# Designing a nanobody against a MaoC-like protein

The target is a MaoC-like domain-containing protein from Bacillota: MRHFTTWTDMQVGDSVTFYRTFTEGDVSTFTGVTGDFNPIHVDPGAAALCGFKDRVVPGLLTGSMLTHAGGTLLPEPYPAGRMSFRFPAPVYIGDTICARIEVTEKDPVKNKLTLRMICTNQQGRVVVEGEVSGKIIPISHRR

The starting binder is a 113-residue nanobody (VHH): DVQLQASGGGSVQAGGSLRLSCVASQNIDYYRLDGWYRQVPGSQRERVALINLGKIRYAGSVEGRFTISRDNAKNSIYLQMNNLKPEDSAVYYCRAFAPQTYWGQGTQVTVSS

Predicted structure:
Amino acid sequence: MRHFTTWTDMQVGDSVTFYRTFTEGDVSTFTGVTGDFNPIHVDPGAAALCGFKDRVVPGLLTGSMLTHAGGTLLPEPYPAGRMSFRFPAPVYIGDTICARIEVTEKDPVKNKLTLRMICTNQQGRVVVEGEVSGKIIPISHRR
Amino acid sequence: DVQLQASGGGSVQAGGSLRLSCVASQNIDYYRLDGWYRQVPGSQRERVALINLGKIRYAGSVEGRFTISRDNAKNSIYLQMNNLKPEDSAVYYCRAFAPQTYWGQGTQVTVSS
Repeated sequence: MRHFTTWTDMQVGDSVTFYRTFTEGDVSTFTGVTGDFNPIHVDPGAAALCGFKDRVVPGLLTGSMLTHAGGTLLPEPYPAGRMSFRFPAPVYIGDTICARIEVTEKDPVKNKLTLRMICTNQQGRVVVEGEVSGKIIPISHRR
Repeated sequence: DVQLQASGGGSVQAGGSLRLSCVASQNIDYYRLDGWYRQVPGSQRERVALINLGKIRYAGSVEGRFTISRDNAKNSIYLQMNNLKPEDSAVYYCRAFAPQTYWGQGTQVTVSS
């Protein structure tokens, strides 16, 4: 698993990549935390009536791979000011998703950082397109 | 694996136009074809245009003159380049971003004064 470098060294075009397999337990936890009771996430029959081949992972659960990058893969705190997502194709329970996140803008005067994300499933289909922008808070603990 | 075939480069006088095309060799999700980059020998490859979430980011030096577009049905991405300047001379590369970075072979654009 790869991490972003420090803000000082970071360049536009820098990227990180990581994988996650979404499980039934993950969806159950997300449903419990958010109150998203949409039956397409838990009932294969309801999903089939909506035209899906199986239960669908909630879009924001897959999209949370971007919040992982912003919160855990950056070495400095990054409060997000704006997040945007598009969900071009469904994610099914058991899918393994590759998230690739790239620095698209860096404003060193205002400490503004923009990251974009593309998530692909194991067949190469794009399932999430995302963006986050906000201020990074450089914290020097250098010796 | 993804192979990207870029074409449409050539020589043109300043003020001219060119249209670059890039097609994936196999059927891929067109969202993965997301940008055009260019490189002059001895310099780093620079972003010319990027599409994300339906929004387009252009390099400041080309904004208003270049237009990126994608054609889902043809697995293709394009760059329309108008009012070309000698400073636009470079090898132009298309990109597929995810899950890894994939580059086209590049197509030479040469703009003479």

The site is a patch of strands and adjoining loops. Its strands carry charged target residues, including R100, E102, E105, R116, E129 and E131, alongside the hydrophobic I118, while one loop supplies Q123, G124, R125 and V126. Numbering is sequential along each chain and follows no antibody scheme.

Every structure and every effect on binding here comes from computation, not measurement. Each design mutates the incumbent, the best binder so far, and is compared with it. Mutations are always in the binder.

## 1. Y31E and A98P

In CDR1, Y31 only grazes target V126, while A98 in CDR3 rests against target I118. Together, the mutations are expected to hurt badly, and the starting design remains the incumbent.

The model cannot place this binder with confidence. A charge near a hydrophobic patch could be unfavorable, as could a proline restricting CDR3, but the pair does not separate these explanations.

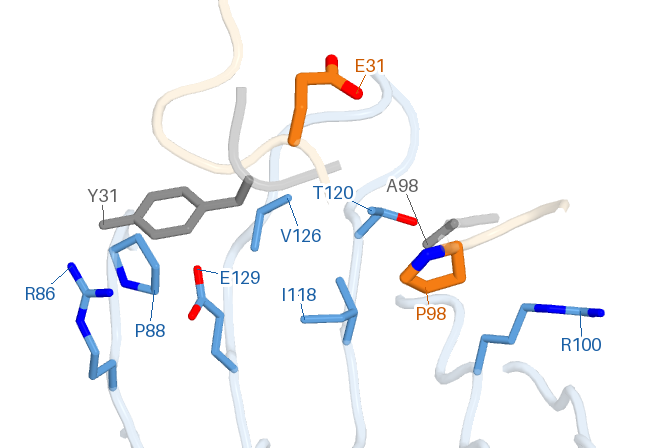
Y31E and A98P near target I118 and V126, with old side chains in gray, new ones in orange and target residues in blue. Each close-up shows one of several predicted models, with close polar atoms joined by dashes; the text counts only contacts that most of the models share.

## 2. R57K

R57 in CDR2 forms salt bridges with target E105 and E131. Swapping it for lysine is expected to hurt, so arginine stays.

K57 pairs with E105 but no longer with E131. The charge is unchanged, which suggests that shape matters: arginine's broad guanidinium group can span neighboring carboxylates more easily than lysine's compact amine.

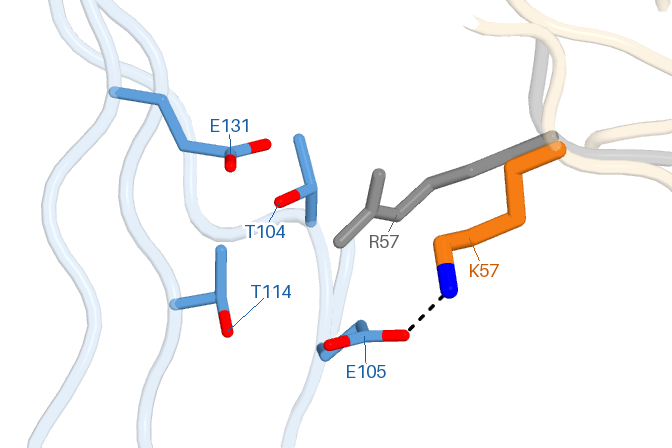
R57K with target E105 and E131.

## 3. L53Q

L53 in CDR2 lies across target S84, F85, R86, E129, G130 and E131. Glutamine here is expected to help, and this design becomes the incumbent.

Q53 hydrogen-bonds to S84 and the backbone of R86 while still packing on R86, E129 and G130. Its amide plausibly suits this largely polar surface. CDR3 contacts change too: A98 leaves target I118 and replaces F97 as the backbone hydrogen-bond partner of target R100.

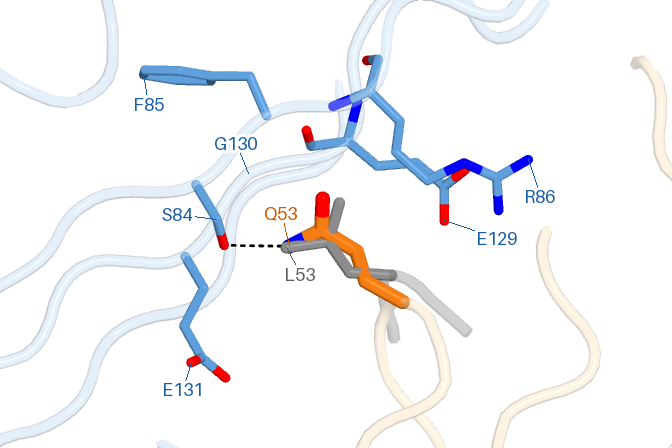
L53Q with target S84, F85, R86 and E129 to E131.

## 4. Y31F and P99A

Y31 lightly touches target I118 and V126, and P99 in CDR3 packs on target C98 and T120. The combination is expected to help. Both mutations join Q53 in the incumbent.

F31 just brushes V126, and A99 makes only faint contact with target C98, R100 and T120. Elsewhere, the backbone of binder Q100 gains a hydrogen bond to target R100, and binder R95 is no longer close to that like charge. Removing proline may let CDR3 settle better, though neither mutation can be credited alone.

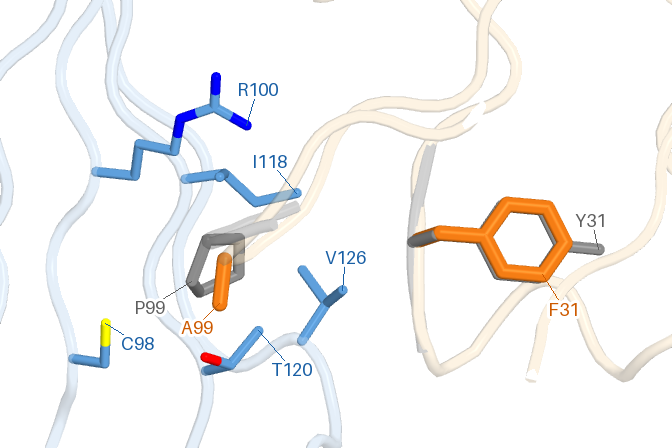
Y31F and P99A near target C98, R100, I118, T120 and V126.

## 5. R32Y and L50I

R32 in CDR1 now packs on target I118, V126 and E129, with a salt bridge to E129. L50 in CDR2 sits against target T104. This pair is expected to hurt severely, and neither mutation is kept.

Y32 still packs on I118 and E129 but loses V126 and the salt bridge. I50, which branches closer to the backbone than leucine, has no lasting target contact. Either loss could account for the result.

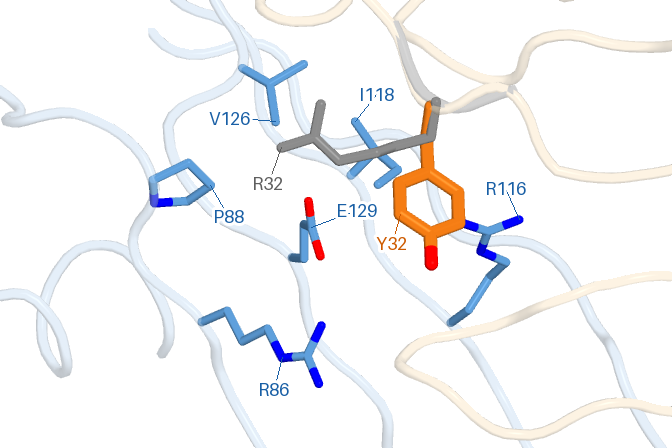
R32Y with target I118, V126 and E129.

## 6. N52V and F97Y

N52 in CDR2 hydrogen-bonds to target R116 and E131. F97 in CDR3 packs on target R100, E102, R116 and I118. Mutating both is expected to make little difference, leaving the incumbent in place.

V52 gives up the hydrogen bonds but still packs on R116. Y97 keeps the ring's contacts and adds a hydrogen bond to R100. The mutations may each be tolerated, or a gain may offset a loss.

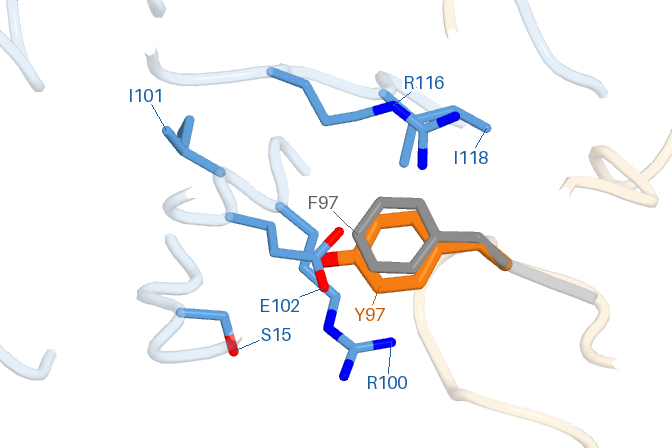
F97Y with target R100, E102, R116 and I118.

## 7. D34F

D34 in CDR1 makes a salt bridge with target R116. Phenylalanine is expected to hurt greatly and is dropped.

No reliable binding pose emerges. The mutation replaces a small acid with a bulky neutral ring, so lost charge pairing and crowding are both plausible causes.

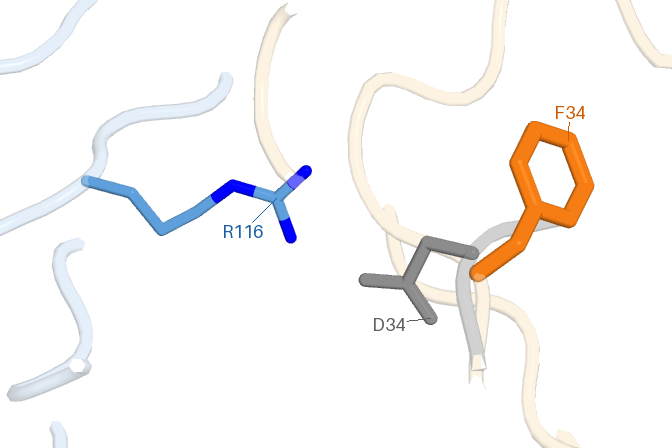
D34F beside target R116, with the variant laid onto the earlier design's pose.

## 8. D34H

The same aspartate, paired with target R116, now becomes histidine. This too is expected to hurt greatly, and D34 is retained.

Again the binder's placement is uncertain. Histidine can hydrogen-bond, but it is larger than aspartate and lacks the negative charge. Polarity alone appears insufficient opposite R116.

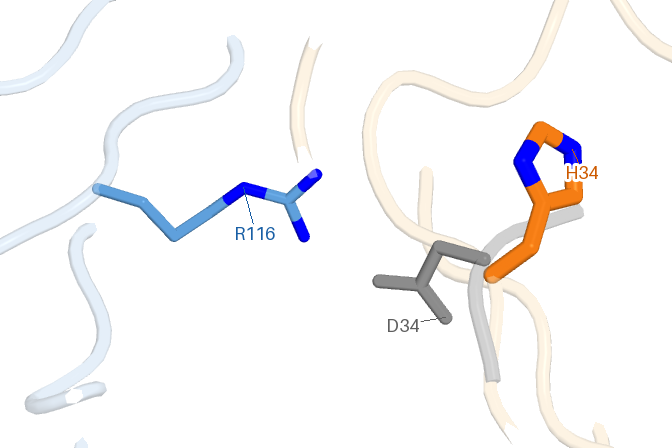
D34H beside target R116, with the variant superimposed on the earlier design's pose.

## 9. Y30T

Y30 in CDR1 packs against G124 and R125 in the target loop. Shortening it to threonine is expected to hurt a great deal, so the incumbent stands.

T30 reaches only G124, and the neighboring binder residue D29 also stops packing on R125. The broad tyrosine ring probably helps seat this stretch of CDR1 against the loop.

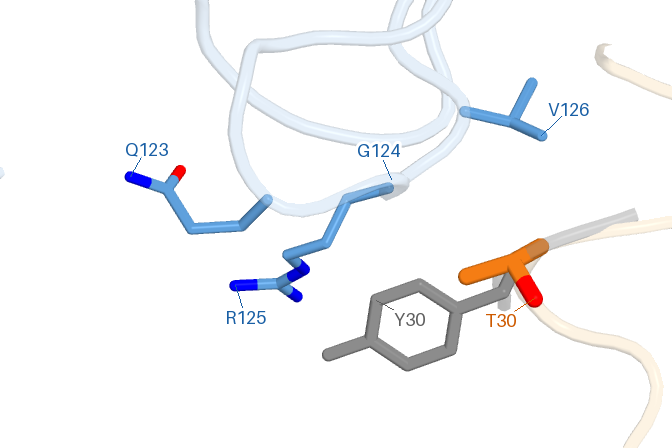
Y30T with target Q123, G124, R125 and V126.

## 10. R95P

R95 in CDR3 forms a salt bridge with target E102, although it also lies near the positive target R116. Proline is expected to hurt heavily and is not carried forward.

The prediction gives no trustworthy pose. Proline removes both the charge and the backbone amide hydrogen, so it may disturb the base of CDR3 as well as forfeit the pairing with E102.

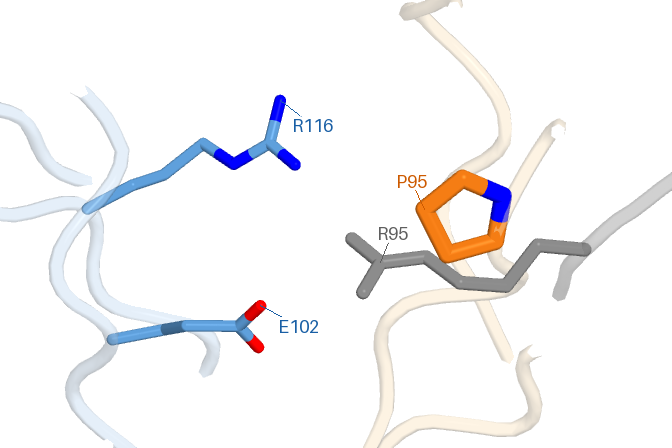
R95P near target E102 and R116.

## 11. D29S and K55N

D29 in CDR1 packs on and forms a salt bridge with target R125, while its backbone hydrogen-bonds to that of target V126. K55 in CDR2 pairs with target E131. Neutralizing both is expected to hurt, and the incumbent is unchanged.

S29 keeps the backbone bond but loses R125. N55 reaches E131 through a hydrogen bond in place of the salt bridge. Weaker charge complementarity is a likely reason, though each mutation's share is unknown.

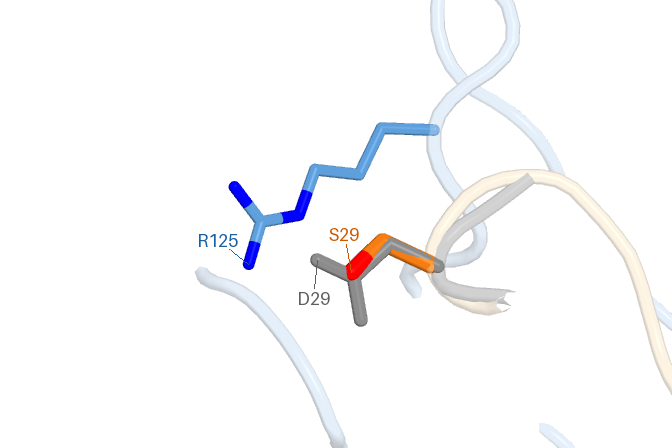
D29S beside target R125.

## 12. R32N and F97Y

R32 lies on target I118 and V126 and pairs with target E129, while F97 covers target R100, E102, R116 and I118. These mutations are expected to hurt sharply, and both are discarded.

N32 retains only I118. Y97 packs as phenylalanine does, this time without a hydrogen bond to R100. Because F97Y also appears in the roughly neutral design 6, suspicion falls on losing arginine's reach and charge. That fits design 5, although R32 is never mutated alone.

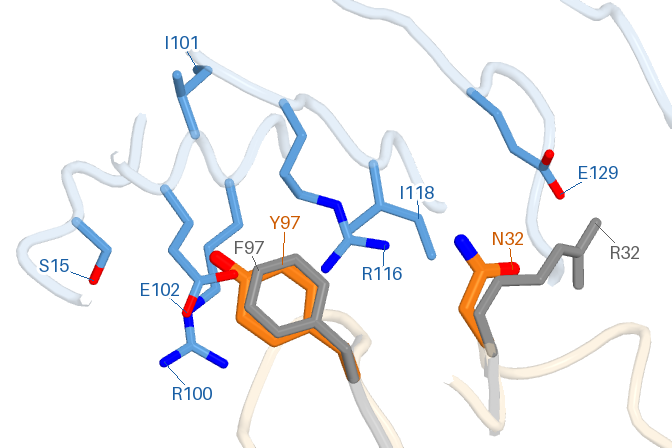
R32N and F97Y near target R100, E102, R116, I118 and E129.

## 13. A99L

A99 in CDR3 only skims target C98, R100 and T120. Enlarging it to leucine is expected to hurt, so alanine remains.

L99 packs on C98, and the light contacts with R100 and T120 disappear. The contacts do not clearly explain the outcome, but extra hydrophobic bulk brings no predicted benefit here.

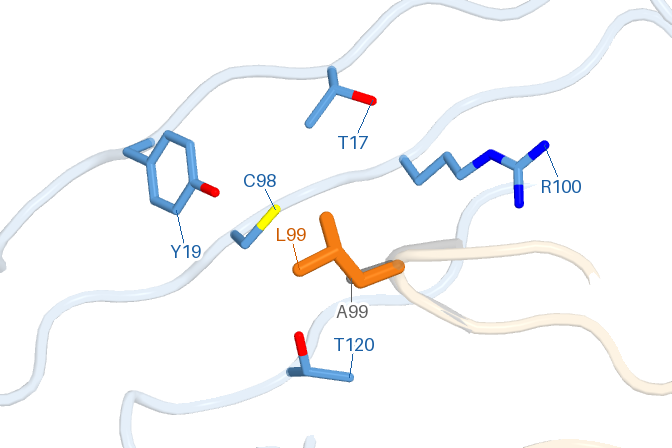
A99L near target C98, R100 and T120.

## 14. D34Y and R95G

D34 and R95 form salt bridges with target R116 and E102, respectively. Replacing both is expected to hurt profoundly, and the incumbent holds.

No confident pose is found. This agrees with the single mutations at each position, which likewise remove a charge that complements the target, though it cannot show which loss matters more.

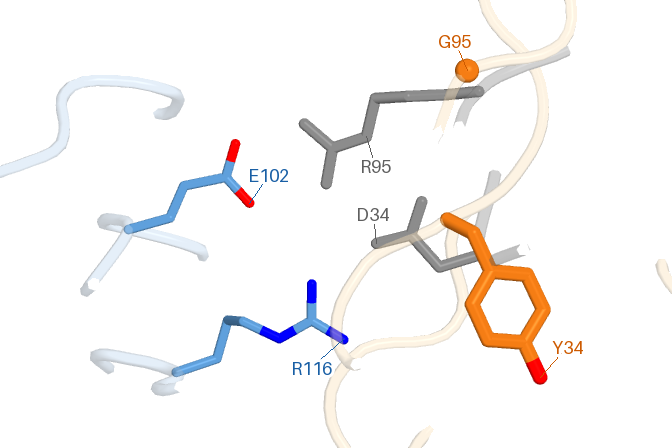
D34Y and R95G near target E102 and R116, with the variant laid onto the earlier design's pose.

## 15. Q53H and R57V

Q53 hydrogen-bonds to target S84 and the backbone of target R86, and R57 bridges target E105 and E131. The pair is expected to hurt, so neither mutation is adopted.

H53 packs on target S84, F85 and E129 without those hydrogen bonds. V57 scarcely reaches E105, although binder K55 picks up a salt bridge to it. Losing R57 is a plausible cause given design 2, but histidine may contribute.

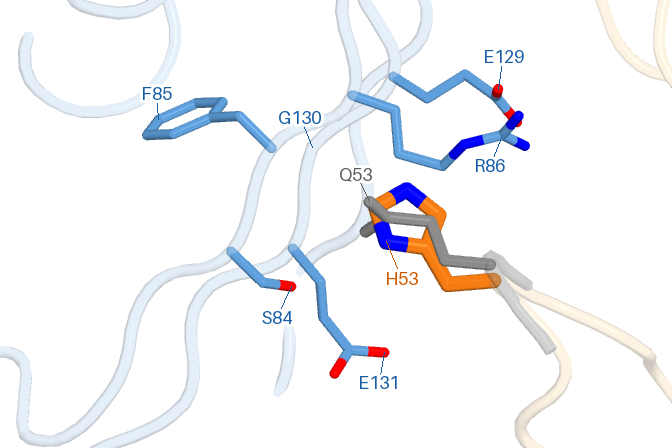
Q53H with target S84, F85, R86 and E129.

## 16. I28P and Q53L

I28 in CDR1 has no persistent target contact. Q53 hydrogen-bonds to target S84 and R86 and packs on target E129 and G130. Introducing proline while restoring the original leucine is expected to help, making this the new incumbent.

P28 also stays off the target, while L53 packs on S84, R86, E129, G130 and E131. Binder Y30 gains contact with target Q123, and binder N52 loses its hydrogen bond to E131. Proline may help shape CDR1, but it is not tested alone. Since L53Q by itself is favorable in design 3, this result does not show that leucine is the better residue.

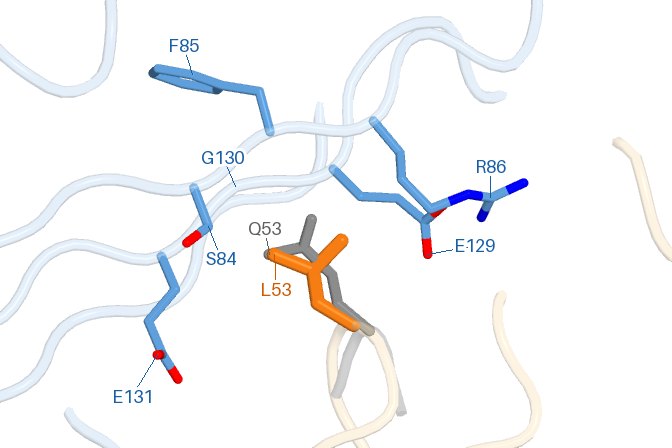
Q53L with target S84, R86 and E129 to E131.

## The final design

The best design overall is design 16: DVQLQASGGGSVQAGGSLRLSCVASQNPDYFRLDGWYRQVPGSQRERVALINLGKIRYAGSVEGRFTISRDNAKNSIYLQMNNLKPEDSAVYYCRAFAAQTYWGQGTQVTVSS

It differs from the start by I28P, Y31F and P99A. It is predicted to bind far better, with a confidently modelled interface.

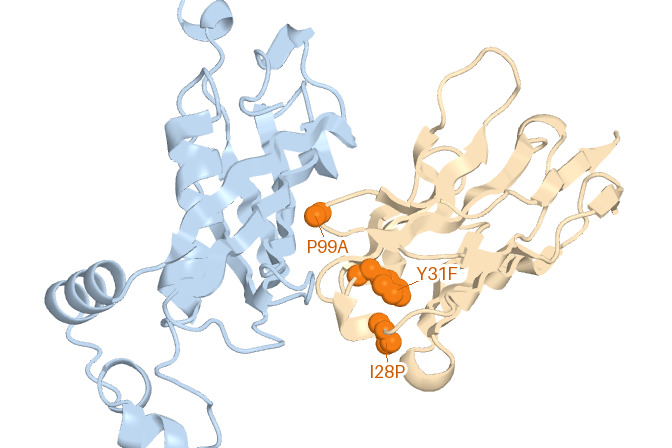
The whole final complex, with the target in pale blue, the binder in pale orange and side chains that differ from the start as orange spheres.

## What this target wants

The predictions favor a binder that matches the target's mixed charges. Single mutations support a small acid at binder position 34 facing target R116, and arginine at 57 spanning target E105 and E131. They also favor R95 opposite target E102, though proline is the only substitute tested alone. Paired mutations suggest keeping binder R32 for target E129, D29 for target R125 and K55 for target E131.

For packing, the predictions favor a large ring at binder position 30 against the target's G124 and R125. An aromatic ring at 97 covers target R100, E102, R116 and I118. Position 53 accommodates glutamine or leucine between target S84 and E129, and position 99 prefers alanine to leucine. P28 and F31 appear in improved designs despite little or no direct contact, so their individual value is uncertain.

The changes to avoid, on these predictions, are rings at 34, proline at 95, a shortened side chain at 30, and substitutions that give up the salt bridges, even one as conservative as R57K.